Q: The target is a type II toxin-antitoxin system RelE/ParE family toxin from Saprospirales.

Target sequence: MALRLEWTERAIIHLEELLNYWEDRNASKTYSLKLYSWIQTALKLLSYYPKSGRKTDNKRLFKKTVKDYFIYYTFDTNTLTIIAIIDIRRDPEYLKKFENIKIRH

Starting nanobody, numbered sequentially along the chain: EVQLVESGGGLVQPGGSLRLSCAASGGTSKIKSMGWFRQAPGKEREFVAAIILDPFSKAYADSVKGRFTISADNSKNTAYLQMNSLKPEDTAVYYCAKNLRNKPRDWGQGTLVTVSS

Here is the predicted structure of the unmutated complex.
């Protein structure tokens, strides 16, 4: 049975930012909507197989690559929670710091 | 320049419901995203809910999940917050914002919600 999908405040802000970035850069919603569709497809699969992503150094935090982004998430018995969506080309120190933050529930 | 006007606050008993509205006016704006935040006396402003209209996504603070529903009517440039099963701890001034990053310049005066017997 698929886990229920939830967005955190951080994750929905990241989503807004990446959609705006591509819409502004391309003067069109075409790529931003394709990117969102790819993200949704990945999240749907993760809702059935939450352990299929890569485990980070944080024991509860997983990540999945979609195009140029890492989707960070956690899950429990009922819920898959999207924690962040971060460009994989970010400074490696930024990514390491994020993966080491404590995830509160 | 876009102006945001919150409305719908009031006094309600615990367990009651209220519907807040956030109307955008001015400029040529299209509501692509909208957030609701609240601030209780002596506390920091906190996130309540957000919606992105295209593509469609919603987020809620843990404290309001299952009780509050965010929605929008793009034809009226208006976002709504339906608040059910209200508790005394929901008492706060509620603000809407067009930028989810919560930049201070885009906040209205807010609408007061008081949940009390």
């Amino acid at each position: 049975m698929a886990l229920r999908l939830e967005w955190t405040e951080r994750a929905i802000i990241h989503l807004e930012e990446l959609l705006n970035y591509w819409e502004d850069r391309n003067a069109s919603k075409t790529y931003s909507l394709k990117l969102y569709s790819w993200i949704q497809t990945a999240l749907k699969l993760l809702s059935y197989y939450p352990k299929s992503g890569r485990k980070t150094d944080n024991k509860r935090l997983f990540k999945k690559t979609v195009k140029d982004y890492f989707i960070y998430y956690t899950f429990d018995t009922n819920t898959l929670t999207i924690i962040a969506i971060i460009d994989i080309r970010r400074d490696p120190e930024y990514l390491k710091k994020f993966e080491n933050i404590k995830i509160r529930h | 320049e876009v102006q945001l006007v919150e409305s719908g606050g009031g006094l309600v008993q615990p367990g009651g419901s209220l519907r807040l509205s956030c109307a955008a006016s001015g400029g040529t704006s299209k509501i692509k995203s909208m957030g609701w935040f609240r601030q209780a006396p002596g506390k920091e402003r906190e996130f309540v809910a957000a919606i992105i209209l295209d593509p469609f996504s919603k987020a809620y603070a843990d404290s309001v999940k299952g009780r509050f529903t965010i929605s929008a009517d793009n034809s009226k440039n208006t976002a709504y917050l339906q608040m059910n099963s209200l508790k005394p701890e929901d008492t706060a001034v509620y603000y809407c914002a067009k930028n989810l990053r919560n930049k201070p310049r885009d906040w209205g005066q807010g609408t007061l919600v008081t949940v009390s017997s």

A: Every structure and binding effect discussed here is a computational prediction rather than a measurement.

Q: Would a variant with P55L and R101W be a stronger or a weaker candidate than the starting design?

A: Weaker, the prediction suggests. The binder's P55, in CDR2, rests against the target's L19, L33 and Y36, while R101, in CDR3, touches the target's I13 and forms a salt bridge with E17. The variant docks differently, with L55 against the target's W7, Y36 and Q40, and W101 against L15, E16, L19 and Y36. Tryptophan cannot replace the charge pair, which may contribute. The starting design remains the parent for further mutations.

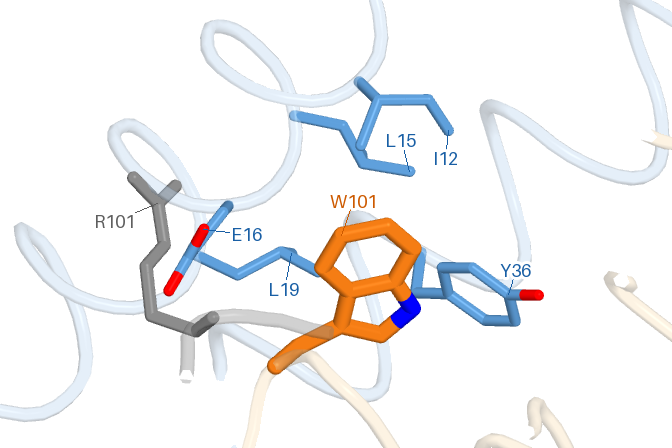
R101W near the target's L15, E16, L19 and Y36, with the old binder laid onto the new pose (old side chain gray, new one orange, target residues blue). Dashes in these pictures mark polar contacts in a single prediction; the text goes by what most predictions agree on, which may be fewer bonds.

Q: Is a variant with K58G and N99A better, worse or the same as the parent?

A: Predicted to be far worse, with no reliable docking arrangement. K58 in CDR2 only grazes the target's W7 and I12, and N99 in CDR3 only grazes E16, so the contacts do not explain the drop.

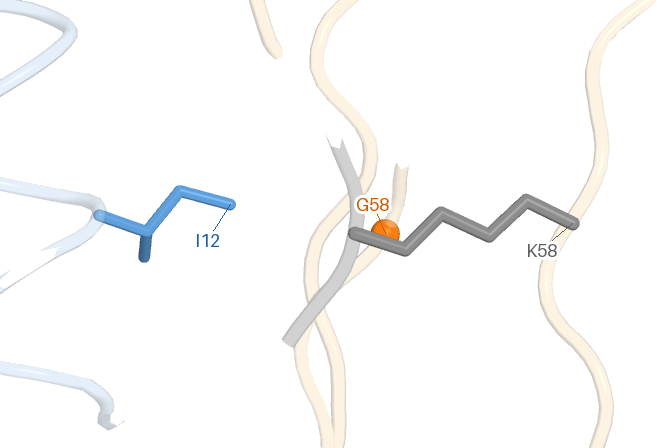
K58G near the target's I12, with the variant laid onto the parent's pose.

Q: After S33Y, A50T, D54S and K98Y, how well does the nanobody bind?

A: Probably far less well, and its position becomes uncertain. In the parent, S33 in CDR1 hydrogen-bonds to the target's E16, which K98 in CDR3 brushes. In CDR2, A50 lies against the target's I12 and D54 pairs with its K29. Larger side chains at 33 and 50 may crowd the target's helix, but no mutation can be singled out.

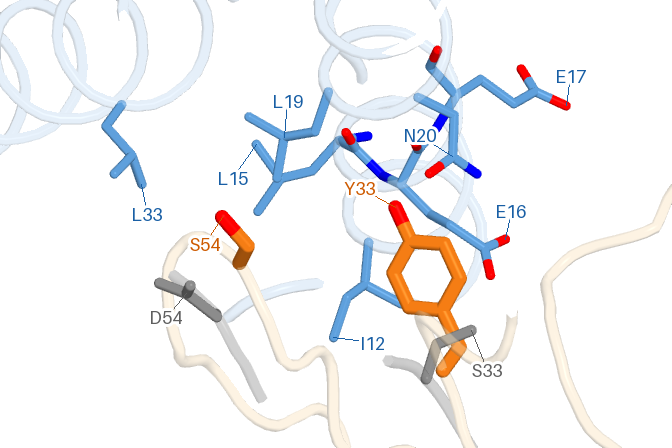
D54S and S33Y near the target's E16, L19 and L33, with the variant laid onto the parent's pose.

Q: Suppose P55D and L100K are introduced. What happens to binding?

A: It would probably weaken sharply, and no dependable pose emerges. The binder's P55 sits on the target's L19, L33 and Y36, and L100 in CDR3 lies against I12 and E16. Both mutations bring charge to largely nonpolar contacts, where shedding water is likely to be costly.

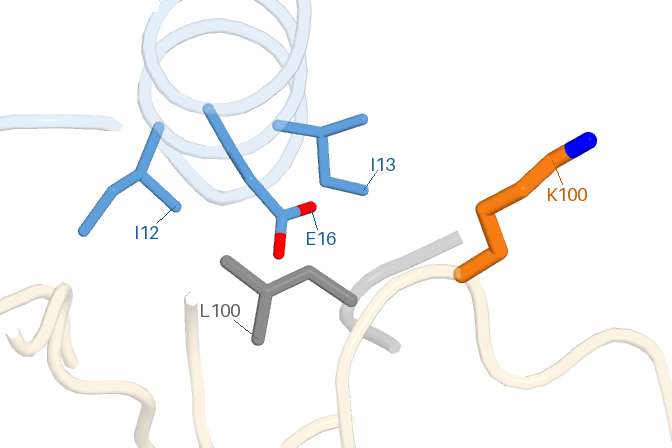
L100K near the target's I12, I13 and E16, with the variant laid onto the parent's pose.

Q: If the parent acquires A59L and L100Y, which way does binding move?

A: Steeply downward, most likely, with no clear placement on the target. A59 in CDR2 fits against the target's W7 and I12, and the binder's L100 also meets I12. Both replacements are bulkier, so there may be too little room around that isoleucine.

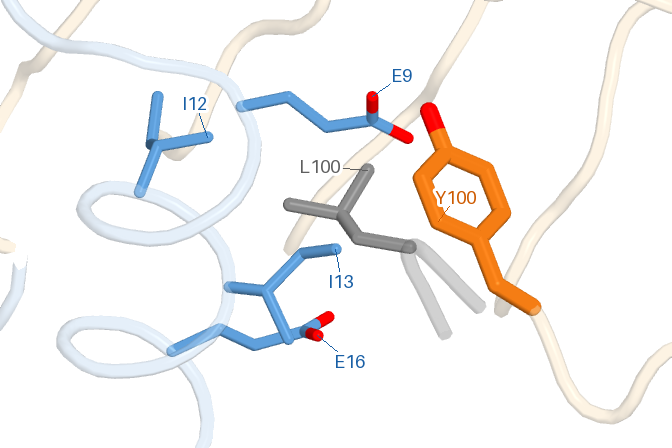
L100Y near the target's E9, I12, I13 and E16, with the variant laid onto the parent's pose.

Q: Would S33D with A59P make a stronger or a weaker candidate?

A: Much weaker in the prediction, which finds no convincing pose. Aspartate at binder position 33 would put a negative charge beside the target's E16, where serine makes a hydrogen bond. Proline at 59 could distort the backbone facing the target's W7 and I12. Either might be responsible.

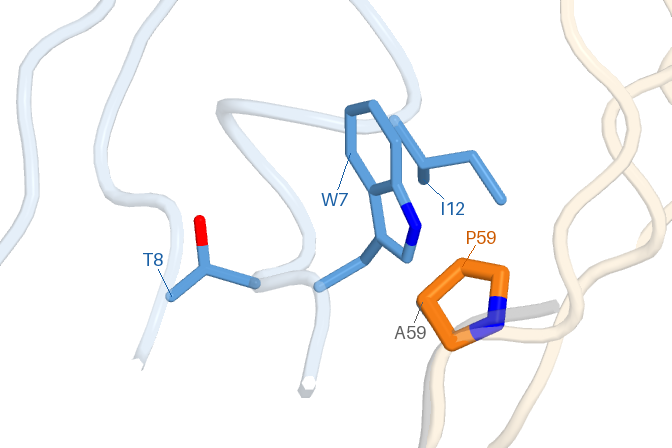
A59P near the target's W7, T8 and I12, with the variant laid onto the parent's pose.

Q: Is the variant with S57D and L100Y better, worse or the same?

A: Far worse, as modelled, and its docking is unresolved. S57 in CDR2 hydrogen-bonds to the target's Y36, and aspartate would place a charge beside that aromatic ring. L100Y again adds bulk at the target's I12 and E16, though it is never tested alone.

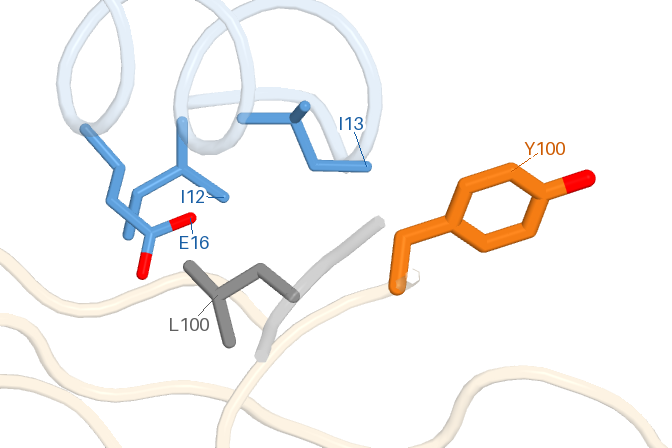
L100Y near the target's I12, I13 and E16, with the variant laid onto the parent's pose.

Q: How well does the nanobody bind after I52V, P55F, K98S and L100Y?

A: Probably much less well, with no trustworthy pose. I52 in CDR2 spans the target's I12, L15 and E16, and valine would cover less of that surface. The binder's 55 and 100 both gain aromatic rings where smaller residues already reach the target, while K98 has little contact to lose. Poor shape matching is plausible.

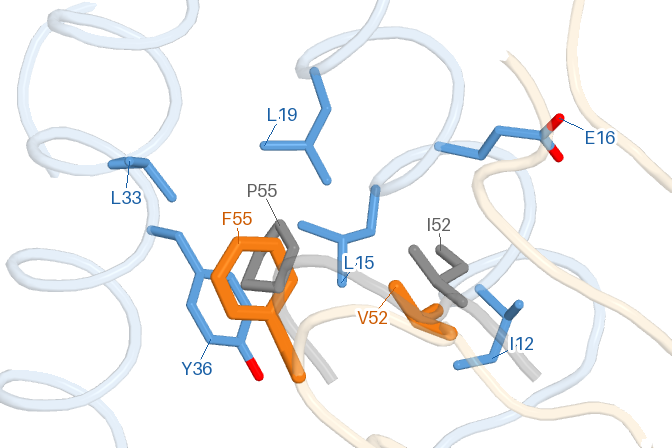
P55F and I52V near the target's I12, L15, L19, L33 and Y36.

Q: Suppose the binder takes A50S, D54R, P55L and A59S. What happens?

A: Binding is expected to weaken greatly, and the complex is poorly defined. The two serines put hydroxyls where alanines meet the target's nonpolar I12 and W7. Arginine at 54 would face the target's K29 with a like charge, and leucine at 55 adds bulk near its Y36. These effects cannot be separated.

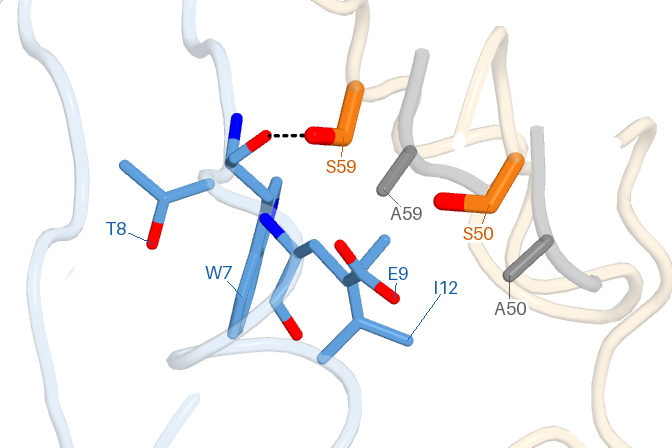
A59S and A50S near the target's W7, T8, E9 and I12.

Q: If the parent acquires S33N and P55N, which direction does binding take?

A: Far downward, most likely, again without a settled pose. Asparagine can hydrogen-bond, but may be too long for the gap between binder position 33 and the target's E16. At 55, its polar amide seems poorly suited to the target's L19, L33 and Y36.

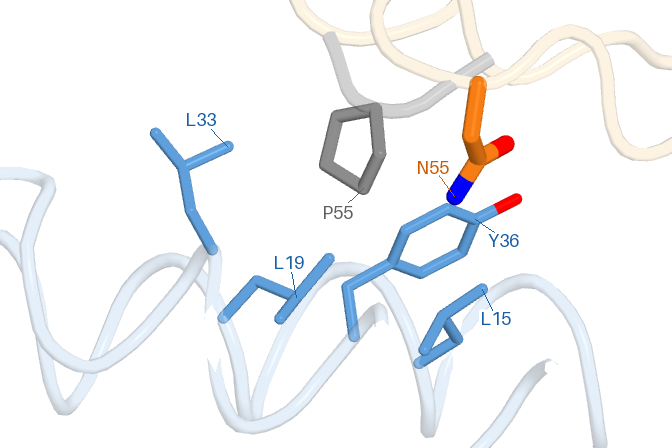
P55N near the target's L15, L19, L33 and Y36.

Q: Would I31F with P55G be a stronger or a weaker candidate?

A: Stronger, by prediction, and it becomes the parent. Position 31 in CDR1 makes no steady target contact before or after, and G55 gives up the proline's contacts. The gains lie elsewhere: the binder's K32 hydrogen-bonds to the target's N20, L53 settles against Y36, and D54 trades its salt bridge with K29 for a hydrogen bond to Q40. The binder's F56 loses its backbone hydrogen bond to the target's Y36. Glycine may let CDR2 rearrange in a way larger replacements do not, though I31F could also contribute.

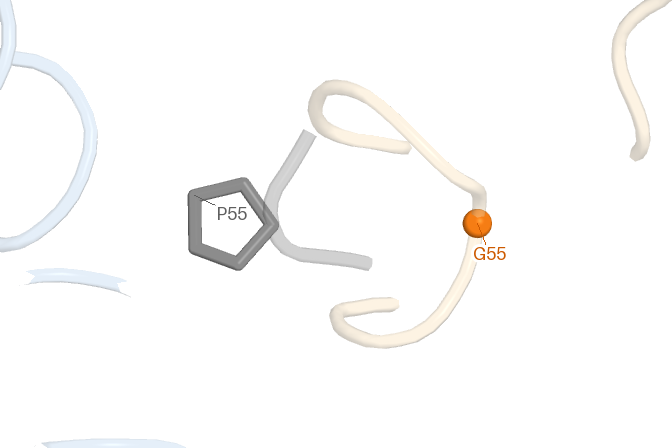
P55G, with the old binder laid onto the new pose and no target residue close enough to be drawn.

Q: Is a variant with K30S and I52L better, worse or the same as this parent?

A: Predicted to be worse. In CDR1, K30 has no steady contact, whereas S30 hydrogen-bonds to the target's E23 and touches K29. The binder's F31 also reaches the target's L19, N20 and S32. However, the binder's K32 loses its bonds to the target's N20 and E23, L52 exchanges the target's I12 for Y36, and A50 leaves I12 too. The new contacts apparently do not compensate.

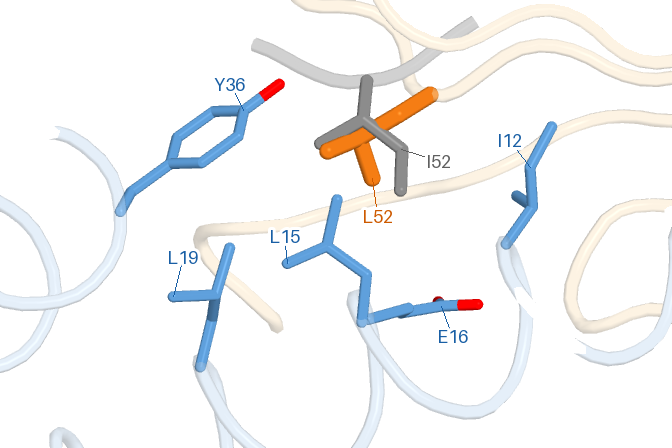
I52L near the target's I12, L15, E16, L19 and Y36.

Q: After I52L, F56R, S57N and N99D, how well does it bind?

A: Probably far less well. The binder's L52 keeps only the target's L15, and A50 again leaves I12. F56 in CDR2 lies against the target's L5, Q40, L43 and K44, but R56 merely skims Y36 and Q40. N57 retains serine's contacts with the target's W7 and Y36, while D99 brings a negative charge close to its E16. Lost nonpolar contact and repulsion may outweigh the gains, which join the binder's S33 and A59 to the target's E16 and T8, respectively.

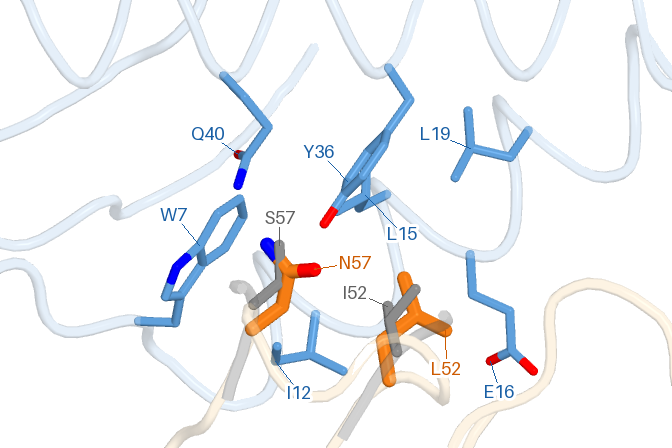
S57N and I52L near the target's W7, I12, L15 and Y36.

Q: Suppose L53E and F56L are introduced. What happens to binding?

A: It would probably weaken. L53 in CDR2 leans on the target's Y36, whereas E53 finds no steady partner, and L56 has only a glancing contact in place of phenylalanine's broad one. The binder's I52 and D54 pick up the target's Y36, but I52 loses E16 and K32 loses N20. Reduced hydrophobic coverage is a possible cause.

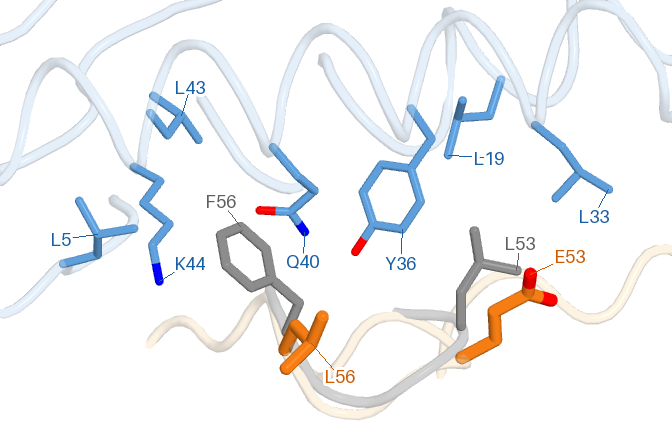
F56L and L53E near the target's L5, Y36, Q40, L43 and K44.

Q: If the parent acquires D54V, S57I, N99P and N102G, which way does binding move?

A: Upward, most likely, and this variant is the new parent. The binder's V54 replaces a hydrogen bond to the target's Q40 with contacts on L33 and Y36. I57 gives up serine's hydrogen bond to the target's Y36 but spans W7, I12, L15 and Y36. Branched nonpolar side chains plausibly suit this surface, even though the binder's L53 and F56 lose contacts. In CDR3, position 99 still only brushes the target's E16 and 102 has no steady partner, yet either could influence loop shape, so the credit cannot be divided.

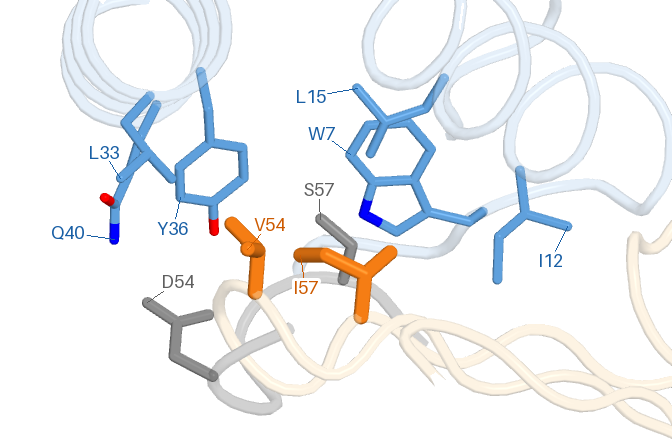
S57I and D54V near the target's W7, I12, L15, L33 and Y36.

Q: Would I52T, P99T, L100I and R101K give a stronger or a weaker candidate?

A: A much weaker one, as computed. T52 hardly reaches the target's I12 and loses L15 and E16. I100 keeps the target's I12 and I13, but loses leucine's contact and backbone hydrogen bond with E16. K101 preserves the salt bridge to the target's E17, and position 99 stays peripheral. The binder's S33, A50 and I57 also lose contacts, so the centre of the interface seems to loosen, despite a new salt bridge from K30 to the target's D24.

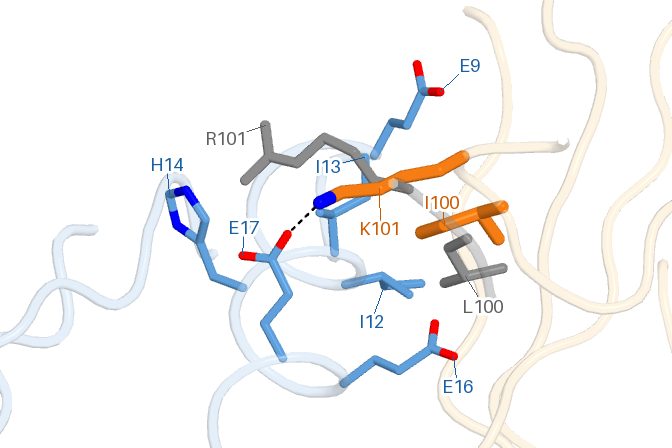
L100I and R101K near the target's I12, I13, E16 and E17.

Q: Is the variant with V54P and P99G better, worse or the same?

A: Far worse, in the prediction. The binder's P54 makes a backbone hydrogen bond to the target's Y36, but lacks valine's fit against L33 and Y36. G99, like proline, just grazes the target's E16. The lost nonpolar contact may matter, as may changed flexibility in both loops.

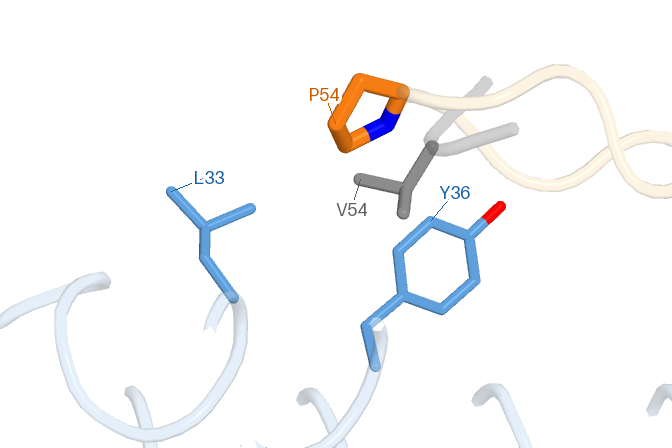
V54P near the target's L33 and Y36.

Q: How well does it bind after K32T, S33D, V54R and K58E?

A: Probably much less well, and no credible pose remains. Threonine cannot keep the salt bridge between K32 in CDR1 and the target's E23, and D33 would face the like-charged E16. R54 puts a charge where valine meets the target's L33 and Y36, while K58E reverses a charge at the rim. Several mismatches may add up.

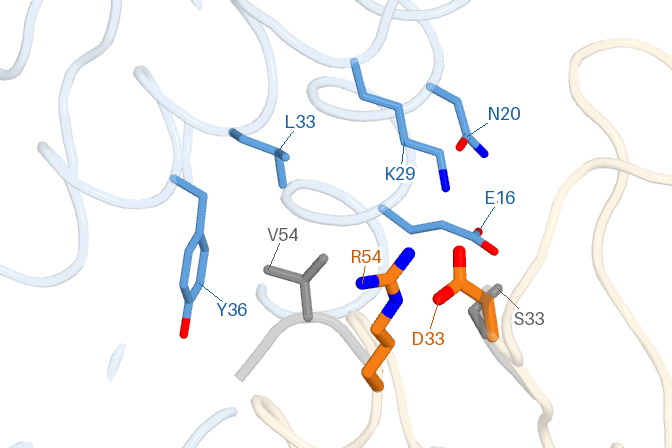
V54R and S33D near the target's E16, K29, L33 and Y36, with the variant laid onto the parent's pose.

Q: Suppose I52Y, I57L, L100K and R101N are introduced. What happens?

A: Binding would likely weaken severely, with the docking left uncertain. The binder's I52, I57 and L100 all meet the target's I12, and the mutations change their size, branching and charge, respectively. N101 also cannot form arginine's salt bridge with the target's E17. Any of these could be costly.

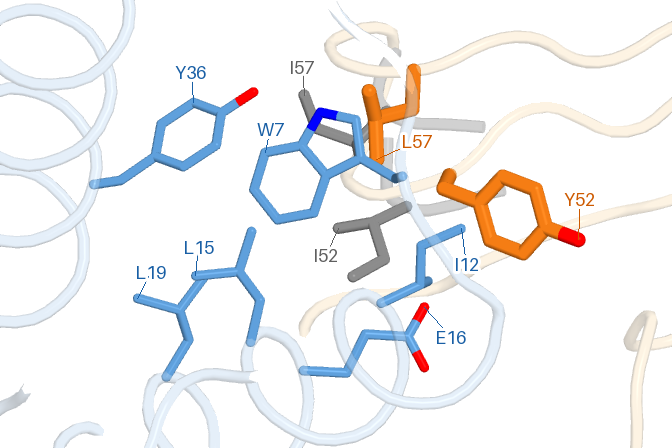
I57L and I52Y near the target's W7, I12, L15, E16 and Y36.

Q: Which design is best overall?

A: The one carrying I31F, D54V, P55G, S57I, N99P and N102G. It is predicted to bind far better than the starting design, with a confidently modelled interface.

Its sequence is: EVQLVESGGGLVQPGGSLRLSCAASGGTSKFKSMGWFRQAPGKEREFVAAIILVGFIKAYADSVKGRFTISADNSKNTAYLQMNSLKPEDTAVYYCAKPLRGKPRDWGQGTLVTVSS

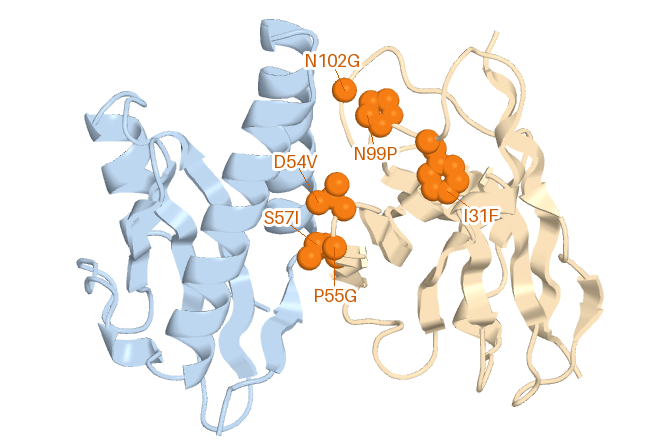
The whole final complex, with the target pale blue, the binder pale orange and side chains that differ from the start shown as orange spheres.

Q: What does this target want from a binder?

A: The predictions favor close nonpolar coverage of the target's I12 and the nearby W7, I13, L15, L33 and Y36. The binder supplies it with branched side chains at I52, V54, I57 and L100, and small ones at A50 and A59. Glycine at 55 and proline at 99 may help shape the loops.

Around that core, they favor partners for the target's glutamates. The binder's K32 pairs with E23, R101 with E17 and the framework's K65 with E6. S33 and the backbone of L100 hydrogen-bond to the target's E16, and the framework's F47 rests against its E9.

They disfavor negative charge near the target's E16, charged residues on its nonpolar patch, and added bulk at binder positions 33, 50, 59 and 100. Even conservative swaps at 52 and 100 appear only in variants predicted to be weaker. Because every variant combines mutations, these preferences are inferences from patterns rather than effects established for single residues.